# A nanobody at the seam between a strand and a helix

The target is a DUF1508 domain-containing protein from Metamycoplasmataceae, and the binder is a nanobody. The site asks for two things at once. One side is a target strand running from F21 to A26, with small residues, exposed backbone and F5 close by. The other is a target helix where greasy I35 and V39 sit among charged K31, E34, E38 and K42. A good binder has to cover the greasy patches while giving the polar groups suitable partners.

Structures and binding outcomes here are all computed; none has been measured.

Target sequence: MAKWFYRLRGSNTTGKNAKSFPCGSAYQYDKAMEIAKEVIDKKQYKEVQIERIQIIKIVRNEGDKGGDKNY

Starting nanobody: QVQLVESGGGLVQAGDSLRLSCAASGRTSSNMIYAWFRQAPGKEREFVAAIRWSSGSTYYADSVRGRFTISKDNAKNTVNLRMNSLKSEDTAIYYCAAGNFVDLEDAGHDELLFYWGQGTQVTVSS

The predicted pose of the binder on its target:
């Protein structure tokens, strides 16, 4: 599965190594922006990062179903 | 910032009913979507059911529609899964998960869910 998605992370601090937390996700950028605006408008966080993510491989413990798997 | 703890799993006979609960704590939000997933031995994790907290709207996998009911309890801040007419094929570890996304039907895509519980075992003997 080579599908991209967006993950939103919120932070109440800024600067290098500022702690952030997941606060939304979407397959479409306009939906990610909708979530980001809501999070900011509701003052859940001072800033929101939008990450574009593609999972290219999952590697698992030997006893799990499927073992390694490419997306 | 959100912790999810499942409970209610156990060993039951085919045809029995069982109720799972997921206690949500921490910095929860009314717009969260909560979902149940399950993973049987040797199989990939699969979606079971989802609920949007704010609206109470629900979405089910075809394999459980009509047998399972997802619900919420505002007072206890829990999400529940009532499982009726259990089959041996329902044997799995059941996971509670949470995310925040616009379309409830996207709950079947586990990459969109960013909080996960540790799971509770359900075993259905025939």

Numbering simply counts along each chain, so it differs from standard antibody schemes. In the starting model, CDR3 does most of the work. The binder's N100 and L112 hydrogen-bond along the target strand, its F114 packs on target P22, C23 and G24, and its V102 and D103 meet the helix. In CDR1, binder N31 hydrogen-bonds to target E38. This design is the first baseline.

1. The first step combines R27→Y/L112→F/F114→E, and it is predicted to be very harmful, so the baseline stays. In the baseline, binder R27 bonds to the backbone of target Q44, L112 packs on target F5, S25 and Y27, and F114 covers P22 to G24. The model can't place the variant with confidence, so its new contacts are unknown. One possible reason is size: phenylalanine is bulkier than the leucine that already fits at 112.

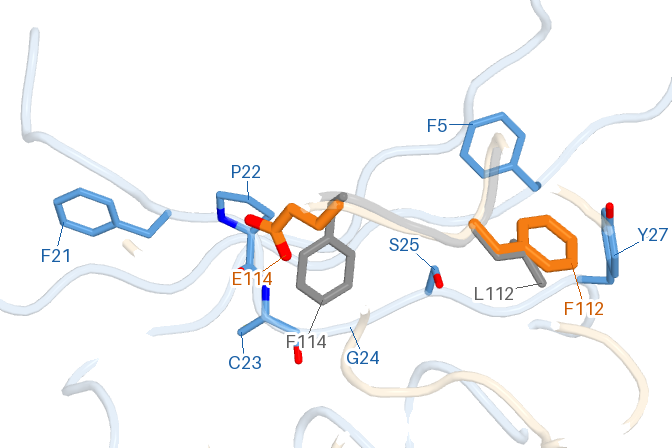
Binder changes F114→E and L112→F laid onto the earlier pose, with old side chains gray, new ones orange and target residues such as F5, P22 and Y27 blue. Each close-up shows one of several predicted models, with close polar atoms joined by dashes; some don't hold up in repeat predictions, and the text doesn't count them.

2. Next come F101→P/E111→P/F114→D, tried on the same baseline. The complex is predicted to be strongly destabilized, and the changes are dropped. Binder F101 only grazes target S25 and I35, but E111 packs on target F5 and hydrogen-bonds to Y27, while F114 packs on the strand. No reliable placement emerges for the variant. The two prolines may be to blame, since proline stiffens a loop and removes a backbone hydrogen-bond donor.

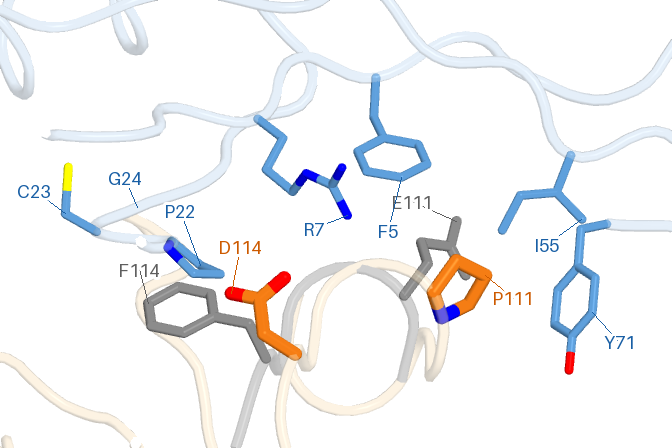
Binder changes E111→P and F114→D near target F5, R7, P22, C23 and G24.

3. With V102→E/F114→A/Y115→R, predicted affinity falls sharply, and the baseline is kept. Binder V102 packs on target K31 and I35, F114 on the strand, and Y115 only brushes P22. The variant's pose is too uncertain to read. Alanine at 114 probably gives up most of the packing there and offers no polar group in return, though the other two changes could matter as much.

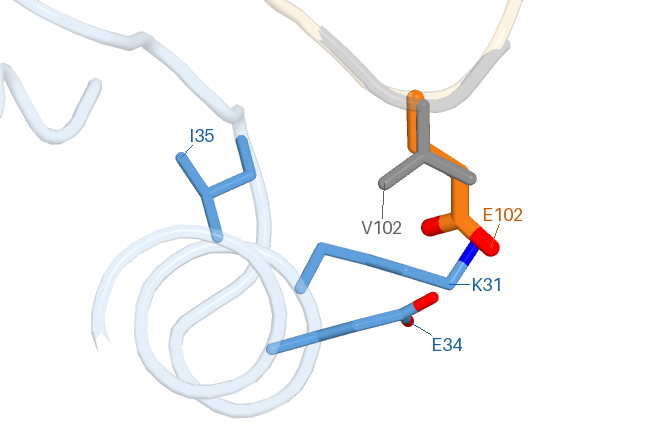
Binder change V102→E laid onto the earlier pose, beside target K31, E34 and I35.

4. This step pairs E111→L/F114→Y, and it is predicted to be harmless: about as good as the baseline, which remains in place. Leucine at 111 loses the hydrogen bond to target Y27 but packs on K3, F5 and Y27. Tyrosine at 114 packs on target R7, P22, G24 and S25, and its side chain bonds to the backbone of G24. Binder H109 lets go of Y27. The likely reading is a trade, with new packing and a new polar contact making up for those lost.

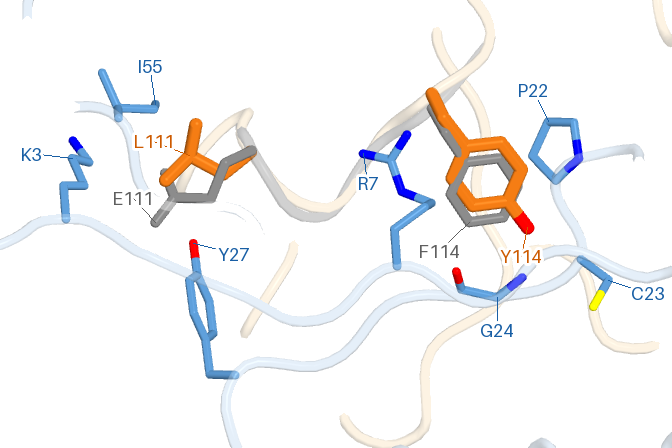
Binder changes F114→Y and E111→L near target K3, R7, P22, G24 and Y27.

5. N100→V/F101→Y is expected to give a weaker binder, so neither change is carried forward. The new tyrosine does reach the helix, packing on target I35, E38, V39 and Q44 and hydrogen-bonding to Q44. But the pose shifts, and binder V102 loses target K31 and I35. At 100, asparagine's side chain had bonded to the backbone of target C23. Valine's side chain can't hydrogen-bond, which may explain part of the loss.

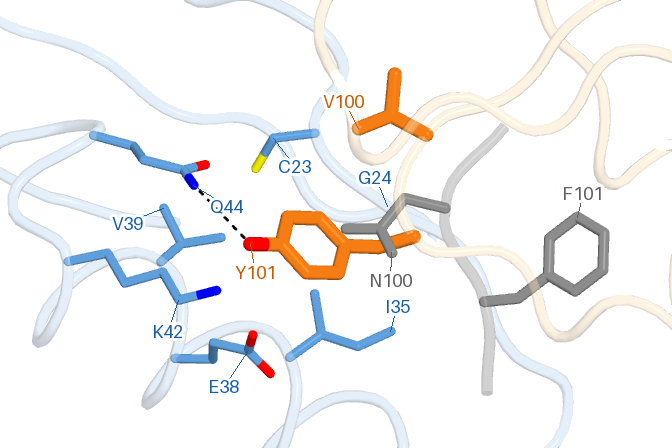
Binder changes F101→Y and N100→V near target C23, G24, I35, E38, V39 and Q44.

6. N100→S/F114→I brings a large predicted loss, and the baseline holds. The asparagine at 100 bonds to the backbone of target C23 and packs on G24, while F114 packs on P22, C23 and G24. What replaces those contacts can't be said, because the modelled pose isn't trustworthy. Serine is still polar but shorter than asparagine, so it may not reach the same partner.

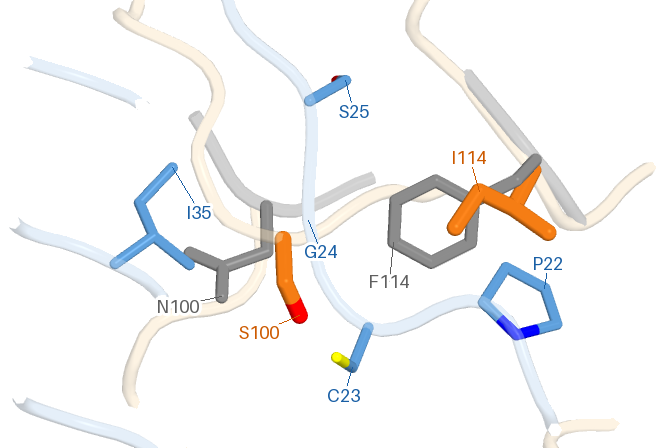
Binder changes F114→I and N100→S laid onto the earlier pose, near target P22, C23, G24, S25 and I35.

7. The changes F101→T/L112→F are predicted to be very harmful, and the design goes back to the baseline. Binder F101 has little contact to lose. L112 has more: packing on target F5, S25 and Y27, plus a backbone hydrogen bond to S25. The variant has no dependable pose. Phenylalanine at 112 also featured in step 1, so its extra bulk is a reasonable suspect, but it has not been tried alone.

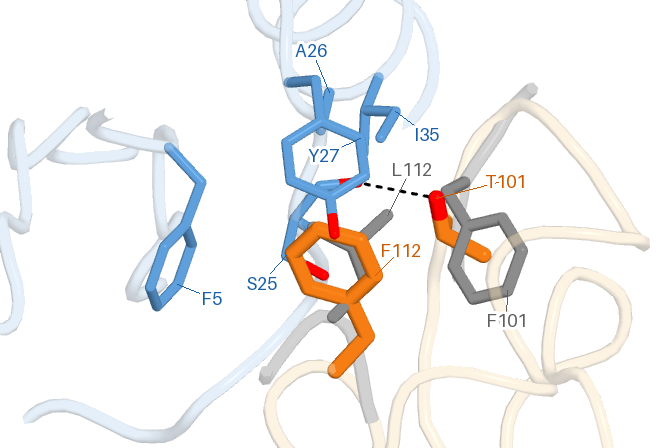
Binder changes L112→F and F101→T near target F5, S25, A26, Y27 and I35.

8. S29→L/F101→W is expected to be a much weaker binder than the baseline, which is retained. Both original residues touch the target only lightly, S29 at Q44 and F101 at S25 and I35. The model finds no convincing placement for the new version. These contacts don't explain so large a drop.

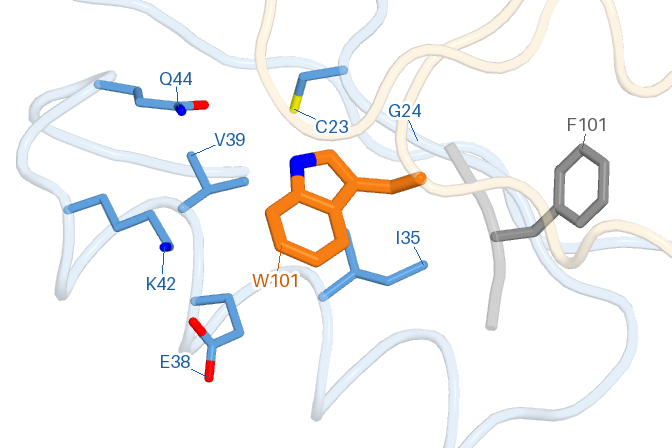
Binder change F101→W near target C23, G24, I35, E38, V39 and Q44.

9. Here the changes are D106→E/F114→W. They are predicted to destabilize the complex, so the baseline is unchanged. Glutamate at 106 still packs on target Y27, just as aspartate did. Tryptophan at 114 keeps P22 but loses C23 and G24. It is larger than phenylalanine, and perhaps too large to settle against this stretch of strand.

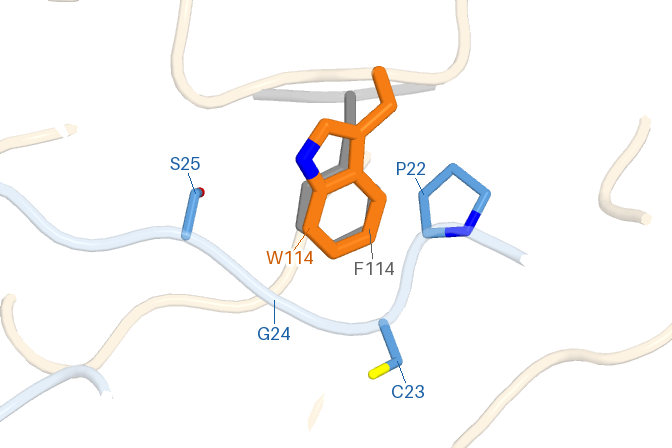
Binder change F114→W near target P22, C23, G24 and S25.

10. F101→L/D106→W/L112→K is predicted to be severely harmful and is set aside. Binder D106 packs on target Y27, and L112 lies against F5, S25 and Y27. The variant can't be placed with confidence. Lysine at 112 would bring a charge to a spot where leucine meets two aromatic rings, a plausible source of trouble, though three changes arrived together.

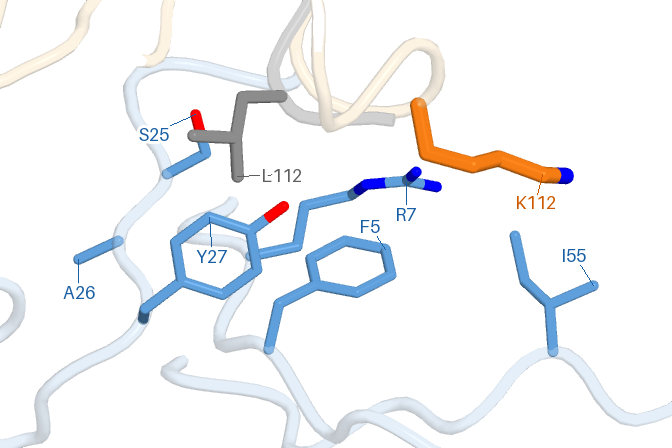
Binder change L112→K laid onto the earlier pose, near target F5, R7, S25, A26 and Y27.

11. N31→Y/F101→I is predicted to stabilize the complex, and both changes enter the new baseline. Asparagine at 31 had a hydrogen bond to target E38; tyrosine instead packs on E34, I35 and E38. Neighboring binder S30 now bonds to E38 through both backbone and side chain. Isoleucine at 101 touches the target as lightly as phenylalanine did, and F114 loses C23 and G24 as the pose shifts. Tyrosine's larger, aromatic side chain probably covers the helix better.

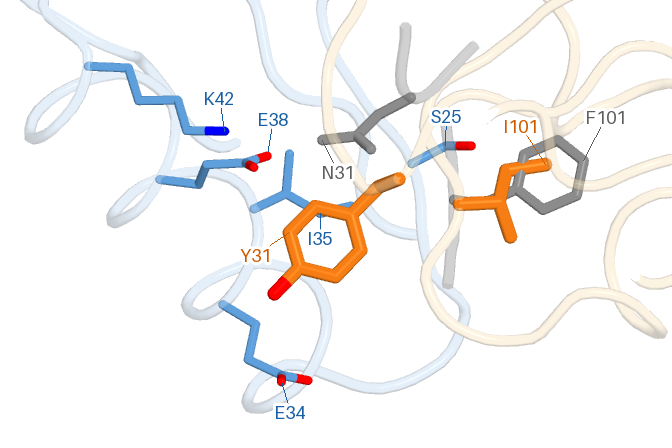
Binder changes N31→Y and F101→I near target S25, E34, I35, E38 and K42.

12. Against this new baseline, Y31→S/D110→S/L112→M is predicted to be harmful, and it goes no further. Serine at 31 makes no steady contact, and the S30 bonds to target E38 vanish. At 110, a salt bridge with target K69 gives way to a light touch on D68. Methionine at 112 keeps leucine's contacts and adds A26. The small serine at 31 probably leaves the helix poorly covered, but the lost salt bridge may count too.

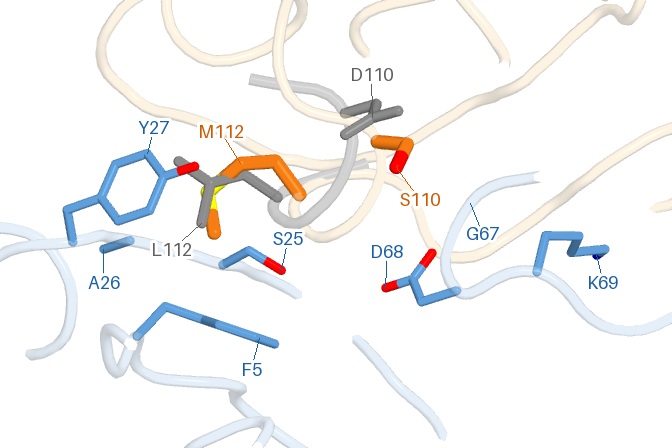
Binder changes L112→M and D110→S near target F5, S25, Y27, D68 and K69.

13. L112→K/F114→Y leads to a large predicted loss, leaving the baseline as it was. Binder L112 still packs on target F5, S25 and Y27, and F114 now packs on R7, P22 and S25. The variant has no pose worth interpreting. Tyrosine at 114 was tolerated in step 4, so suspicion leans toward the charged lysine at 112, although the partners and baseline differ.

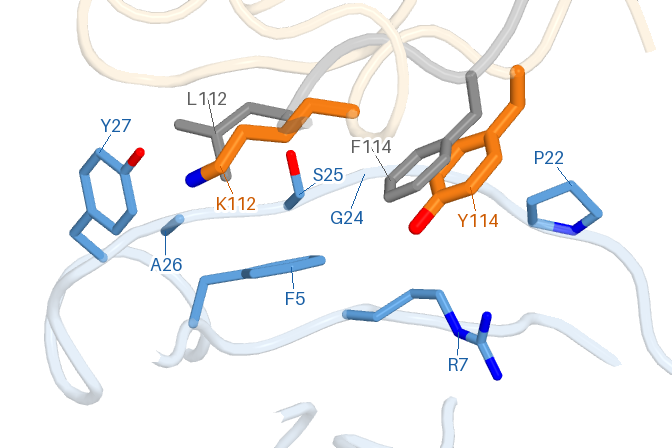
Binder changes F114→Y and L112→K near target F5, R7, P22, S25 and Y27.

14. The set Y31→N/H109→I/L112→T is predicted to destabilize the complex badly, and the baseline survives. It removes the tyrosine packed on target E34, I35 and E38, the histidine packed on Y27, and the leucine at F5, S25 and Y27. The new contacts can't be modelled reliably. Threonine is smaller and more polar than leucine, so it may fill the greasy spot at 112 poorly.

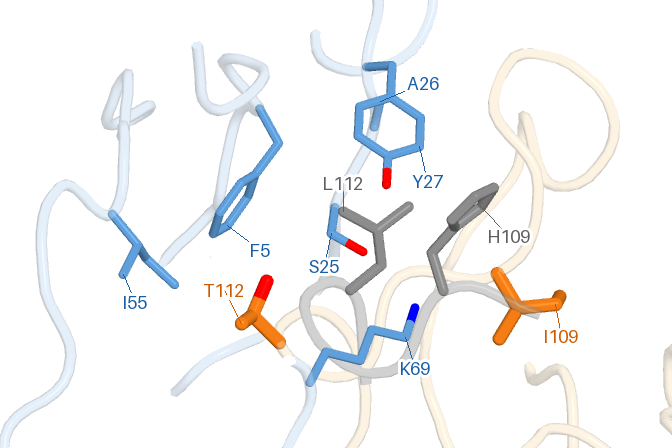
Binder changes L112→T and H109→I laid onto the earlier pose, near target F5, S25, A26, Y27 and K69.

15. V102→A/D110→Y is expected to bind far more weakly, so the baseline is kept. Alanine at 102 still packs on target K31 but loses E34 and I35. Tyrosine at 110 trades the salt bridge with target K69 for a hydrogen bond to R60. The pose also shifts, costing the S30 backbone bond to E38. Alanine is probably too small to cover what valine covered on the helix.

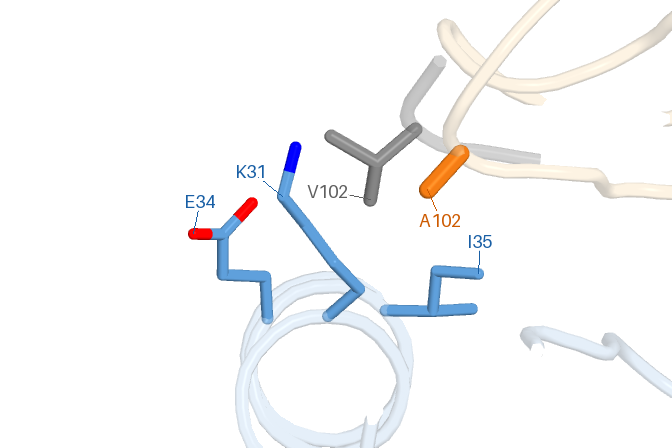
Binder change V102→A near target K31, E34 and I35.

16. With G99→N/N100→R, predicted affinity rises, and both changes join the baseline. Glycine at 99 had no steady contact; asparagine packs on target G24, bonds to its backbone and hydrogen-bonds to S25. Arginine at 100 keeps the bonds to C23 and S25, then adds packing on I35 and V39 and a hydrogen bond to Q44. Its length likely lets it serve strand and helix together.

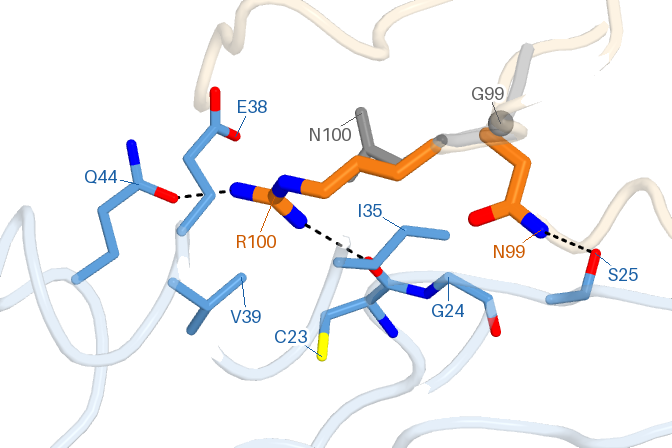
Binder changes N100→R and G99→N near target C23, G24, S25, I35, V39 and Q44.

17. L104→I/D110→S/F114→D is a predicted gain, and the baseline moves again. Position 104 has no steady contact before or after. Aspartate at 110 had lost its hold in the latest baseline, whereas serine hydrogen-bonds to target D68 through backbone and side chain. At 114, aspartate keeps P22 and gains a hydrogen bond to S25, but gives up packing on R7. Binder L112 loses its backbone bond to S25, and binder E44 its salt bridge with target R60. Uncharged serine probably suits acidic D68 better than another acid would.

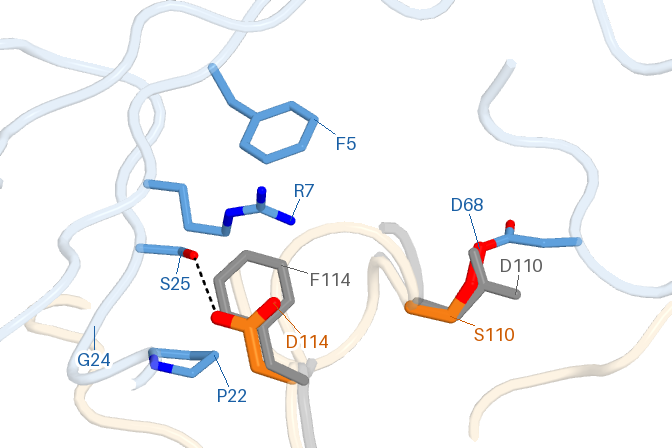
Binder changes F114→D and D110→S near target F5, R7, P22, S25 and D68.

18. R100→L/S110→T/Y115→G is predicted to be very harmful, and the baseline stands. Leucine at 100 barely meets target G24 and S25, threonine at 110 only skims Y71, and glycine at 115 loses both the packing on P22 and the bond to its backbone. Binder D114 also drops S25 as the pose shifts. Leucine can't replace arginine's side-chain hydrogen bonds, a likely part of the loss.

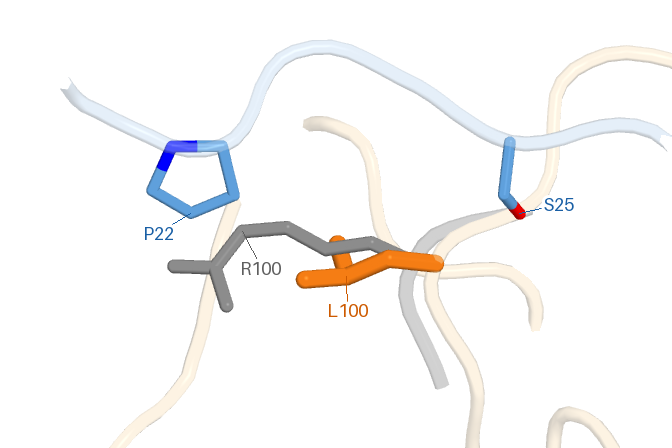
Binder change R100→L, with the old binder laid onto the new pose, near target P22 and S25.

The best design overall is the one from step 17, predicted to be a far stronger binder than the starting nanobody.

Final nanobody: QVQLVESGGGLVQAGDSLRLSCAASGRTSSYMIYAWFRQAPGKEREFVAAIRWSSGSTYYADSVRGRFTISKDNAKNTVNLRMNSLKSEDTAIYYCAANRIVDIEDAGHSELLDYWGQGTQVTVSS

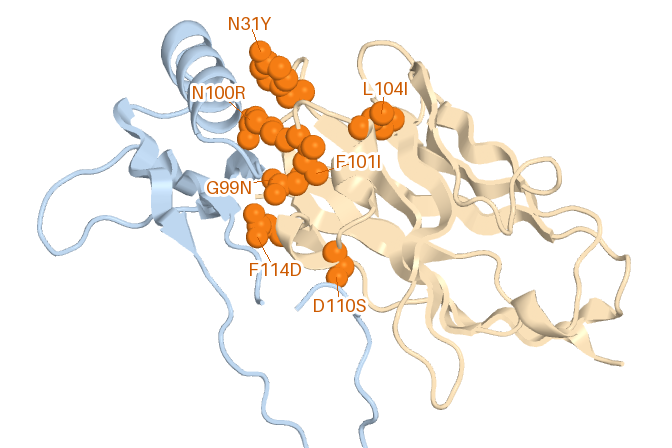
The whole final complex, with the target pale blue, the binder pale orange and the side chains that differ from the start shown as orange spheres.

What does this target want from a binder? On the helix, the predictions favor a large aromatic at binder position 31, packed on target E34, I35 and E38, with valine at 102 beside it. Along the strand, they favor asparagine at 99 and a long, hydrogen-bonding arginine at 100, which also reaches the helix. Valine, serine and leucine at 100 all came in losing combinations.

Leucine at 112 looks worth keeping against target F5, S25 and Y27. Every replacement tried there, whether bulkier, charged, more polar or simply methionine, sat in a losing set, though never alone. Position 114 depends more on its surroundings: aspartate appears in both a failed set and the final design, tyrosine was once neutral, and alanine, isoleucine and tryptophan came only with losses. Serine at 110 suits target D68 in the final setting, yet it also featured in a losing step.

The predictions advise against prolines in CDR3, a charge at 112, and small side chains at 31 or 102. Because changes came in groups, these are leanings to test one at a time, not settled rules.